# Nanobody variants against the trigger factor PPIase domain

The target is the FKBP-type PPIase domain of trigger factor from Nitratiruptor sp.

Target sequence: GDLVVIDFKGTLEDGSEIEGGSAQNFELRLGSGQFIPGFEEQVEGMKKGETKTIEVTFPEDYPNKELAGKKANFEVTLHTIKEKEKI

Starting nanobody (VHH), numbered sequentially along the chain rather than by an antibody scheme: EVQLLESGGGLVQPGGSLRLSCAASGRIEDLYRVAWFRQAPGKERELVSEIRSNGKITYADSVKGRFTISRDNSKNTLYLQMNSLKPEDTAVYYCNAEEYRGILLFDYWGQGTLVTVSS

In silico complex, binder last:
């Protein structure tokens, strides 16, 4: 997948911030599986400079029980595409 | 970063037993998933058994009834008890762990321990 640079900031449905749920200028290889399920799929196809709010659900077996199974909203900004997938 | 170190491999006769250990540098109970994989010569690495953070255990069909995965949180150690060993169990056995830090998943591997089942 493409190598992209993103910002993201996550909040639970009650508006509370998610510890470890934000970063700036994060380099992500789309399809690498480095994020909780559902995140990378919704970033795929974003254009340079685009900001999108995506919804993901933490896995039911997520270690922090206060987060397990909960829905979260992430505001994602795609800054640039450093490498497009070849072939 | 979590460091993993396997031990307990060796040469054993068919029908024998071995217990593998994997010492973790961090709290093993905080990991999302801990697992044993193995890789036989000329084959791809395959999952042998795993314990997920909710305590659910799964086994590959080829080892069910013969292998038992367990962990000791006070020692930060994952175990694999291998009974009724067969020549096809010959492989390098790897300890594996996955850790969520926030929404990011990190994957860690040990260097492996060799198990040889042979007459």
């Amino acid at each position: 997948g493409d190598l992209v640079v993103i910002d993201f900031k996550g909040t639970l449905e009650d508006g509370s911030e998610i510890e470890g749920g934000s970063a700036q200028n994060f380099e992500l290889r789309l399809g690498s599986g480095q994020f909780i399920p559902g995140f990378e799929e919704q970033v795929e196809g974003m254009k340079k400079g685009e900001t999108k709010t995506i919804e993901v659900t933490f896995p039911e077996d997520y270690p922090n029980k206060e987060l397990a199974g909960k829905k979260a909203n992430f505001e994602v900004t795609l800054h640039t595409i450093k490498e497009k997938e070849k072939i | 970063e979590v460091q993993l170190l396997e031990s307990g491999g060796g040469l054993v006769q068919p029908g024998g037993s071995l217990r593998l250990s994997c010492a973790a540098s961090g709290r093993i109970e905080d990991l999302y998933r801990v697992a044993w994989f193995r890789q036989a010569p000329g084959k791809e690495r395959e999952l042998v058994s795993e314990i997920r953070s909710n305590g659910k255990i799964t086994y590959a069909d080829s080892v069910k009834g013969r292998f038992t995965i367990s962990r000791d949180n006070s020692k930060n150690t994952l175990y694999l008890q291998m009974n009724s060993l067969k020549p096809e169990d010959t492989a390098v056995y790897y300890c594996n762990a996955e850790e969520y830090r926030g929404i990011l998943l990190f994957d860690y591997w040990g260097q492996g321990t060799l198990v040889t089942v042979s007459s």

All structures and binding effects here, however plausible, are computed predictions and have not been measured.

1. N54->G + G102->Y + I103->A + L105->I is predicted to weaken binding greatly relative to the starting design, which remains the current lead. In the lead, N54 of CDR2 rests against target D61. In CDR3, the backbone of G102 hydrogen-bonds to target Y62, I103 sits among target F8, F35, I36, F39, F58 and F74, and the backbones of I103 and L105 pair with those of target I36 and Q34, respectively. The variant has no reliable pose. Alanine would fill much less of that hydrophobic pocket and tyrosine could crowd the loop, but the loss cannot be assigned to any one change.

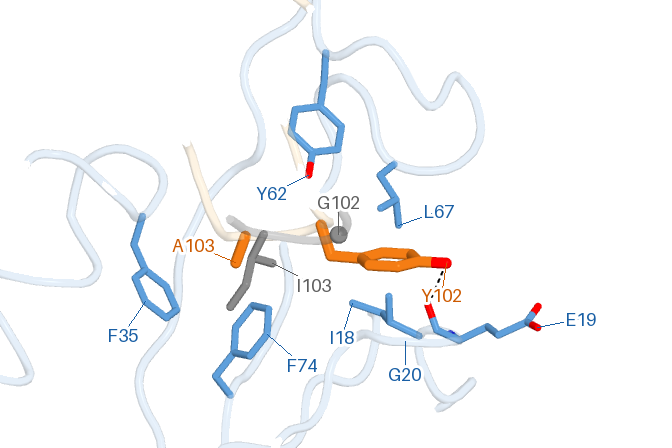
I103->A and G102->Y near target F35, Y62 and F74, with old side chains in gray, new ones in orange and target residues in blue. Here and below, any dashes link polar atoms that lie close in one sampled model; the discussion ignores those that don't recur across predictions.

2. L104->G also brings a large predicted weakening of binding. In the current lead, this CDR3 leucine lies against target F26, Q34 and F35, and with glycine the nanobody cannot be placed with confidence. Glycine removes the whole side chain and frees the backbone between residues 103 and 105, both of which hydrogen-bond to the target. Either effect could be responsible.

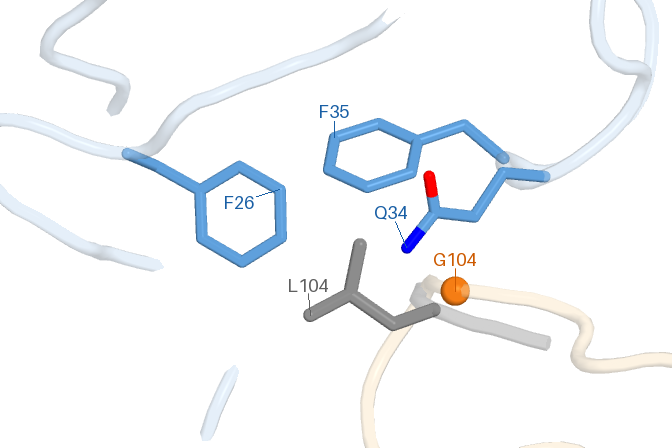
L104->G beside target F26, Q34 and F35.

3. With I103->T, binding is predicted to weaken sharply. The isoleucine's packing in the target's phenylalanine-rich pocket gives way to an uncertain pose. Threonine keeps the beta branch but is smaller and carries a hydroxyl, for which aromatic rings are poor partners. The likely lesson is that this pocket needs a nonpolar occupant.

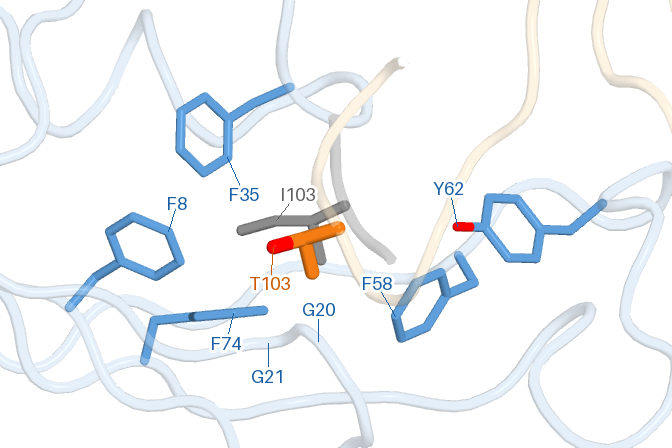
I103->T among target F8, F35, F58 and F74.

4. G102->E is predicted to weaken binding severely. Glycine lets this part of CDR3 approach closely enough for its backbone to hydrogen-bond to target Y62, whereas the glutamate variant settles into no dependable arrangement. A side chain may not fit here, or the loop may need backbone angles that come easily only to glycine. A negative charge near target E19 could add to the cost.

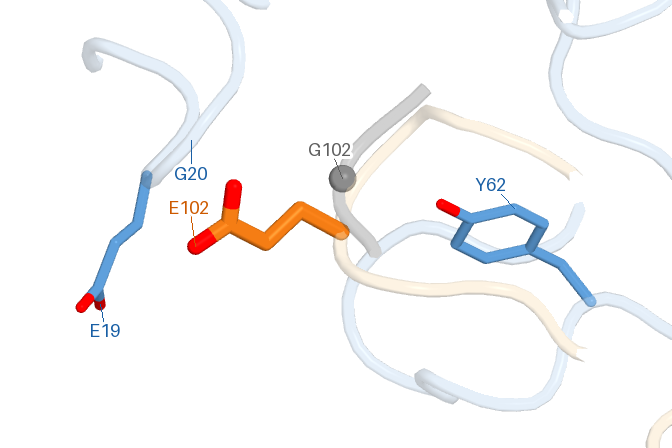
G102->E near target E19, G20 and Y62.

5. Y100->V + G102->F + L104->M + F106->S leaves predicted binding much weaker. All of these changes are in CDR3, where the current lead's Y100 leans on target I36 and Y62, G102 and L104 flank the pocket residue, and F106 has no lasting contact. No convincing complex emerges. Replacing G102 is a reasonable suspect after variant 4, although its effect is not separated from the others.

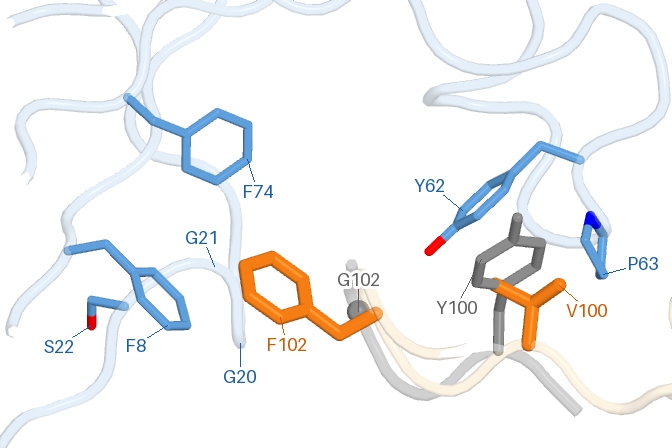
G102->F and Y100->V near target G20, Y62, P63 and F74.

6. For L105->F, the prediction is weaker binding, though by less than in the preceding variants. L105 holds target Q34 through a backbone-to-backbone hydrogen bond, which phenylalanine could in principle make too, yet the pose becomes uncertain. The contacts do not explain this directly. Perhaps the larger, stiffer side chain disturbs the alignment of the two backbones.

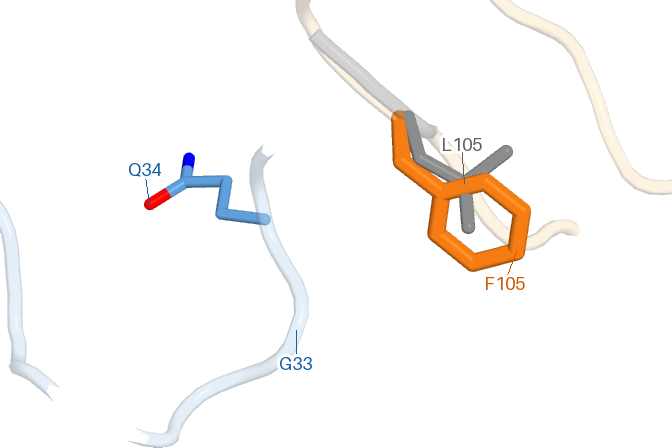
L105->F next to target G33 and Q34.

7. I103->P is predicted to strengthen binding, and this variant becomes the current lead. Proline stays against target F8, F35, I36 and F74 and keeps the backbone hydrogen bond to I36, but no longer reaches F39 or F58. Binder L104 picks up target F8, while binder R52 loses its salt bridge to target D61 and binder N54 stops packing on that residue. More packing is therefore an unlikely explanation. Proline is nonpolar and restricts the backbone, so it may hold CDR3 in a suitable shape. It is also a natural fit for a domain whose fold acts on prolyl peptide bonds.

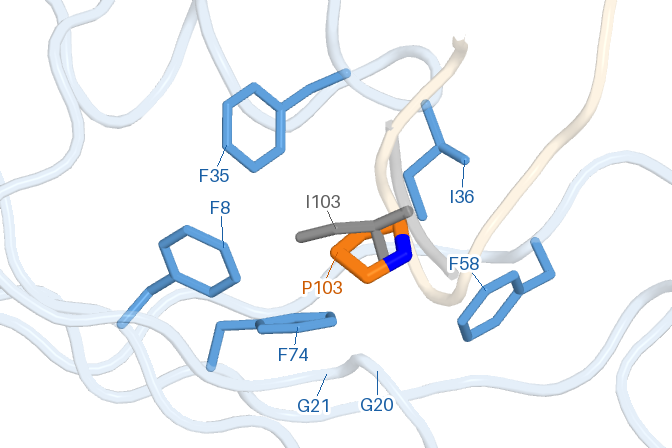
I103->P among target F8, F35, I36, F58 and F74.

8. Y32->R + R101->V + G102->Y + L105->N is expected to weaken binding greatly. In the current lead, Y32 of CDR1 hydrogen-bonds to target D61 and packs on D61 and P63, while binder R101 only grazes target G20 and Y62. The variant yields no trustworthy pose. Arginine might pair with D61 but lacks an aromatic ring to lay against P63. The changes at 102 and 105 also affect residues whose backbones grip the target, so there are several possible causes.

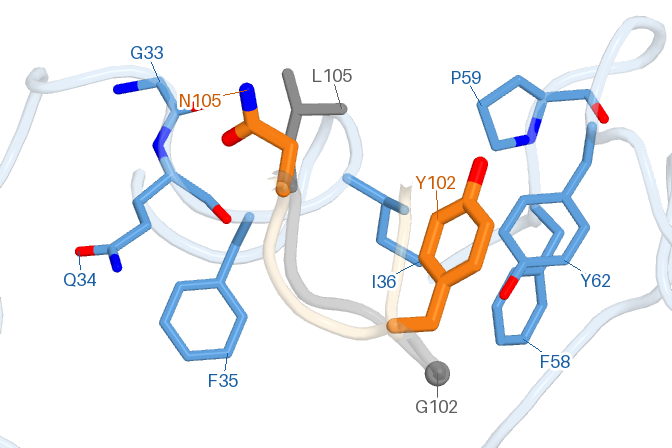
G102->Y and L105->N, with the variant laid onto the earlier design's pose, near target Q34, F35, I36 and Y62.

9. Y100->V alone is predicted to weaken binding. Tyrosine at this CDR3 position touches target I36 and Y62; valine keeps Y62 and adds P63 but gives up I36. Elsewhere, binder R52 recovers its salt bridge to target D61, P103 reaches target F58, and L105 packs on target Q34. These gains do not yield a better design, possibly because the smaller side chain leaves space that its present neighbors cannot fill. The current lead keeps Y100.

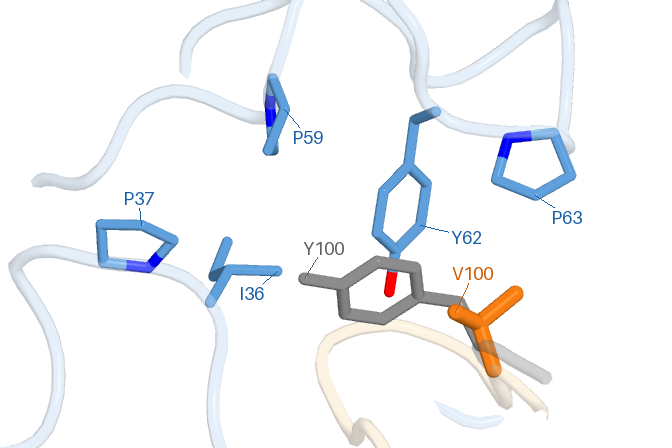
Y100->V beside target I36, Y62 and P63.

10. Y32->W likewise weakens predicted binding. Tryptophan packs on target D61 and P63 as tyrosine does, but the hydrogen bond to D61 disappears. In these surroundings the larger ring seems unable to orient its NH toward the target, so a polar interaction is lost without any new packing partner. Y32 stays in the current lead.

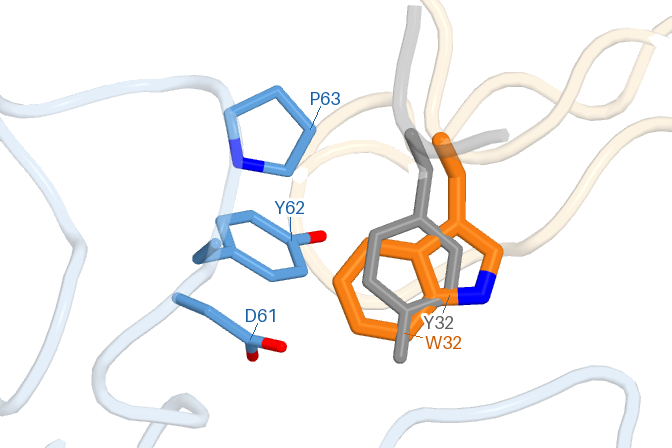
Y32->W against target D61, Y62 and P63.

11. D30->N + Y32->D + G102->R + L105->G causes a steep fall in predicted binding strength. D30 of CDR1 only brushes target P63, but the other replaced residues all hydrogen-bond to the target in the current lead. The variant's position is unresolved. Aspartate at 32 would bring a negative charge toward target D61, arginine adds bulk at 102, and glycine could loosen the backbone that pairs with target Q34. Any of these might contribute.

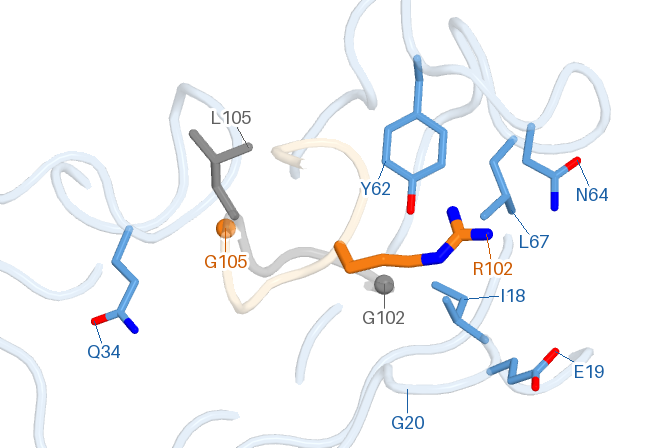
G102->R and L105->G, with the variant laid onto the earlier design's pose, near target E19, Q34 and Y62.

12. D30->Y + L31->I + Y32->W + Y100->V is predicted to strengthen binding, and all of these changes pass into the current lead. Y30 packs on target P63 and N64, while I31, like the leucine before it, scarcely meets P63. W32 now spreads over target P59, D61, Y62 and P63, hydrogen-bonding to D61 and gaining a bond to its backbone. V100 lies against target Y62 and P63. Binder R52 regains its salt bridge to target D61, and P103 adds target G21 and F58.

Both Y32->W and Y100->V were unfavorable alone, so their effects depend on their surroundings. One reading is that the small valine makes room for tryptophan to settle against the target loop. The contributions of Y30 and I31 are not isolated.

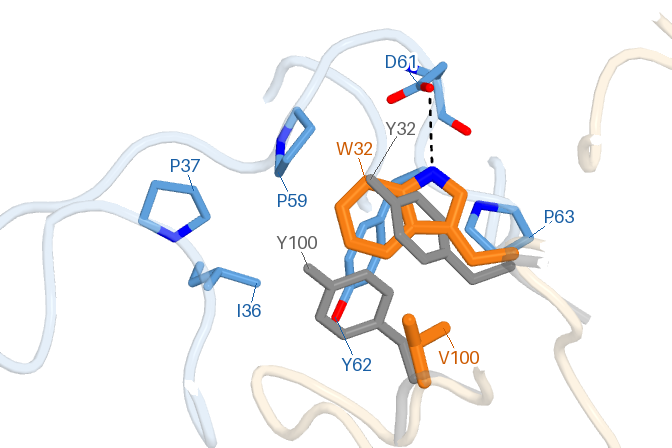
Y32->W and Y100->V around target P59, D61, Y62 and P63.

13. The reversion V100->Y is predicted to weaken binding greatly. Tyrosine regains target I36 and keeps Y62 and P63, so position 100 itself touches more of the target. However, binder W32 loses its packing on target P59 and its hydrogen bonds to D61. This supports the idea that large rings at 32 and 100 compete for space, and shows why a change must also be judged by its effect on neighbors. V100 is retained.

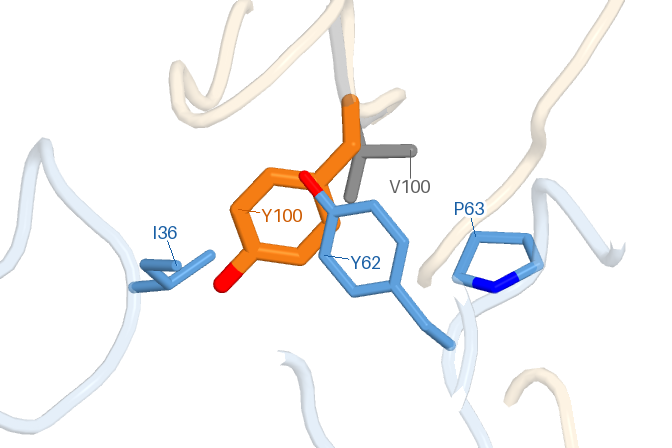
V100->Y beside target I36, Y62 and P63.

14. With S53->I + G102->S + P103->Y + L105->F, predicted binding is far weaker. In the current lead, S53 of CDR2 hydrogen-bonds to the backbone of target D61 and touches P63, P103 occupies the pocket, and L105 lies along target Q34, F35 and I36. No well-defined complex is found for the variant. Isoleucine has no hydroxyl to offer, tyrosine may be too large for the pocket, and even serine adds a side chain at 102. L105->F was already unfavorable alone, but each change's share here is unknown.

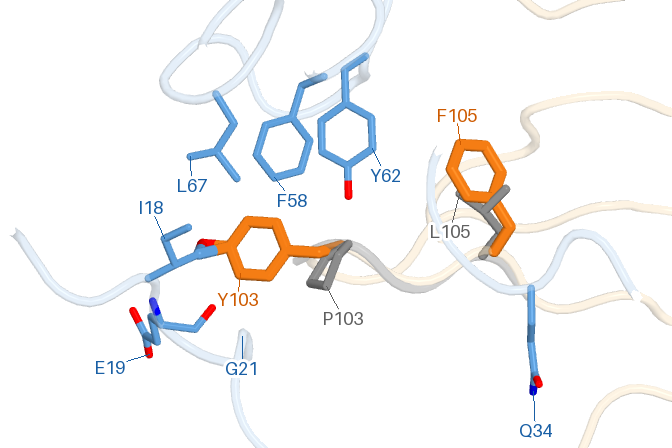
P103->Y and L105->F near target G21, Q34, F58 and Y62.

15. E99->K is predicted to strengthen binding and joins the current lead. Neither glutamate nor lysine at this CDR3 position makes a steady contact with the target, and the only gain is that binder N54 packs on target D61 again. The contacts thus explain little. Swapping a negative charge for a positive one may ease the approach to an acidic target, or it may subtly alter the shape of CDR3.

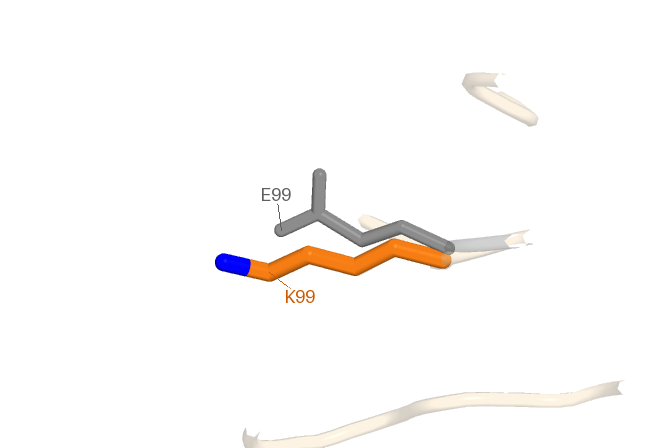
E99->K, with no target residue close enough to be drawn.

16. Y30->D + W32->Y + E98->D + V100->Y is predicted to weaken binding by a wide margin. It restores the starting residues at 30, 32 and 100 and shortens binder E98, which has no persistent target contact. The packing of Y30, W32 and V100 around target P63 is replaced by an uncertain pose. The restored residues worked together in earlier leads, so their return may not be the whole cause. D98, or a poor match with the retained I31 and K99, could also matter.

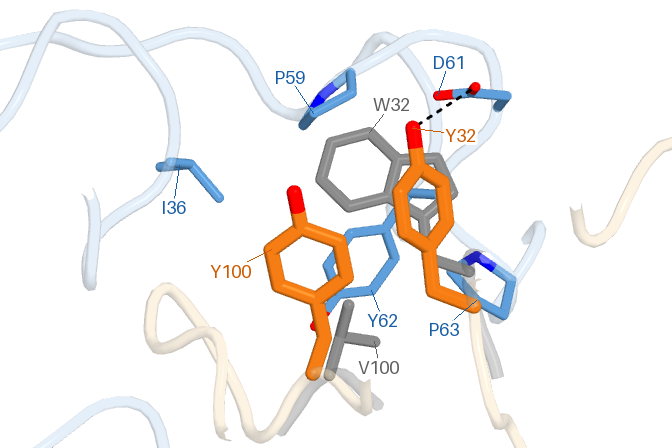
W32->Y and V100->Y near target I36, P59, D61, Y62 and P63.

17. W32->H produces a large predicted weakening of binding. Histidine keeps only the contact with target P63, losing the packing on P59, D61 and Y62 and the hydrogen bonds to D61. Although it is aromatic and can donate a hydrogen bond, its small ring probably cannot span this loop as tryptophan does alongside V100. The current lead keeps W32.

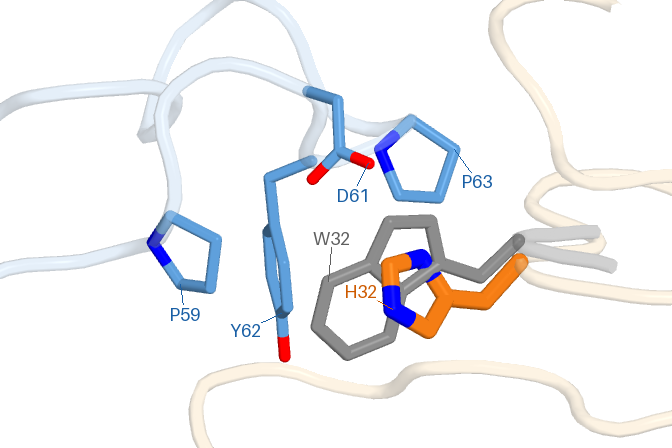
W32->H against target P59, D61, Y62 and P63.

18. L104->A leaves predicted binding about the same, and the current lead keeps leucine. Alanine still touches target F35 but not F26, which binder F106 now covers. Binder P103 also gains target F8 and F39 while losing G21. These adjustments appear to compensate for the shorter side chain. The contrast with variant 2 suggests that glycine's flexibility or missing beta carbon matters more than leucine's length, although that variant was made before P103 and the later changes.

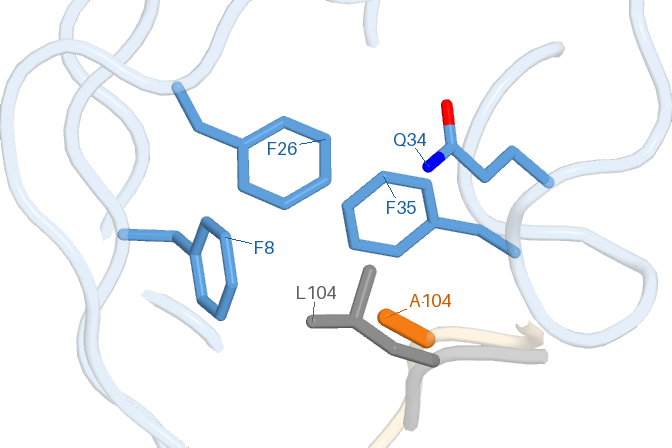
L104->A beside target F8, F26, Q34 and F35.

19. R101->L + G102->D + L105->G + F106->E is predicted to weaken binding drastically. In the current lead, R101 and F106 make only glancing contact with target G20 and Q34, respectively. G102 and L105 supply backbone hydrogen bonds, and L105 also packs on target Q34 and F35. The variant cannot be positioned reliably. It makes CDR3 more negative against an acidic target and again replaces G102, but these possible causes cannot be told apart.

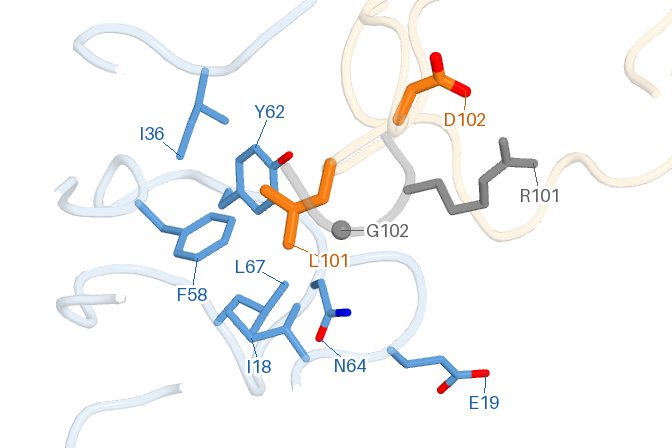
R101->L and G102->D, with the variant laid onto the earlier design's pose, near target E19, I36, Y62 and L67.

The best design overall is variant 15, which carries D30->Y + L31->I + Y32->W + E99->K + Y100->V + I103->P. It is predicted to bind much more strongly than the starting design, and its interface is modelled with confidence.

Final sequence: EVQLLESGGGLVQPGGSLRLSCAASGRIEYIWRVAWFRQAPGKERELVSEIRSNGKITYADSVKGRFTISRDNSKNTLYLQMNSLKPEDTAVYYCNAEKVRGPLLFDYWGQGTLVTVSS

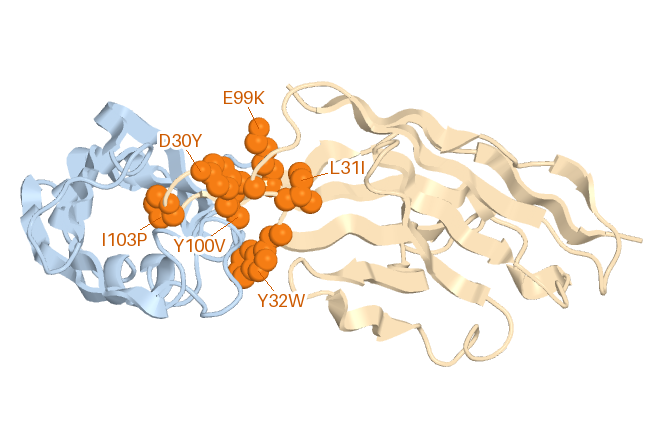
The whole final complex, with the target in pale blue, the binder in pale orange and the side chains that differ from the start as orange spheres.

The predictions favor a binder that places a compact nonpolar residue in the target pocket around F35, I36, F58 and F74. Proline at binder position 103 does best, isoleucine serves, and polar threonine is strongly disfavored. Backbone hydrogen bonds from binder 102, 103 and 105 to target Y62, I36 and Q34 hold this segment in place. Position 102 is best left as glycine, since every variant that replaces it fares much worse, although only glutamate is tested alone. Position 104 accepts leucine or alanine, but glycine is best avoided, and position 105 prefers leucine to phenylalanine.

At the target loop from P59 to N64, the predictions favor binder W32 together with the small V100, in a design where Y30 also covers target P63 and N64. Binder R52 and S53 provide a salt bridge and a hydrogen bond to target D61, with N54 packed alongside. Away from direct contact, lysine is preferred to glutamate at binder position 99. The combinations to avoid around this loop are W32 with a bulky Y100, and V100 with the smaller rings of tyrosine or histidine at 32.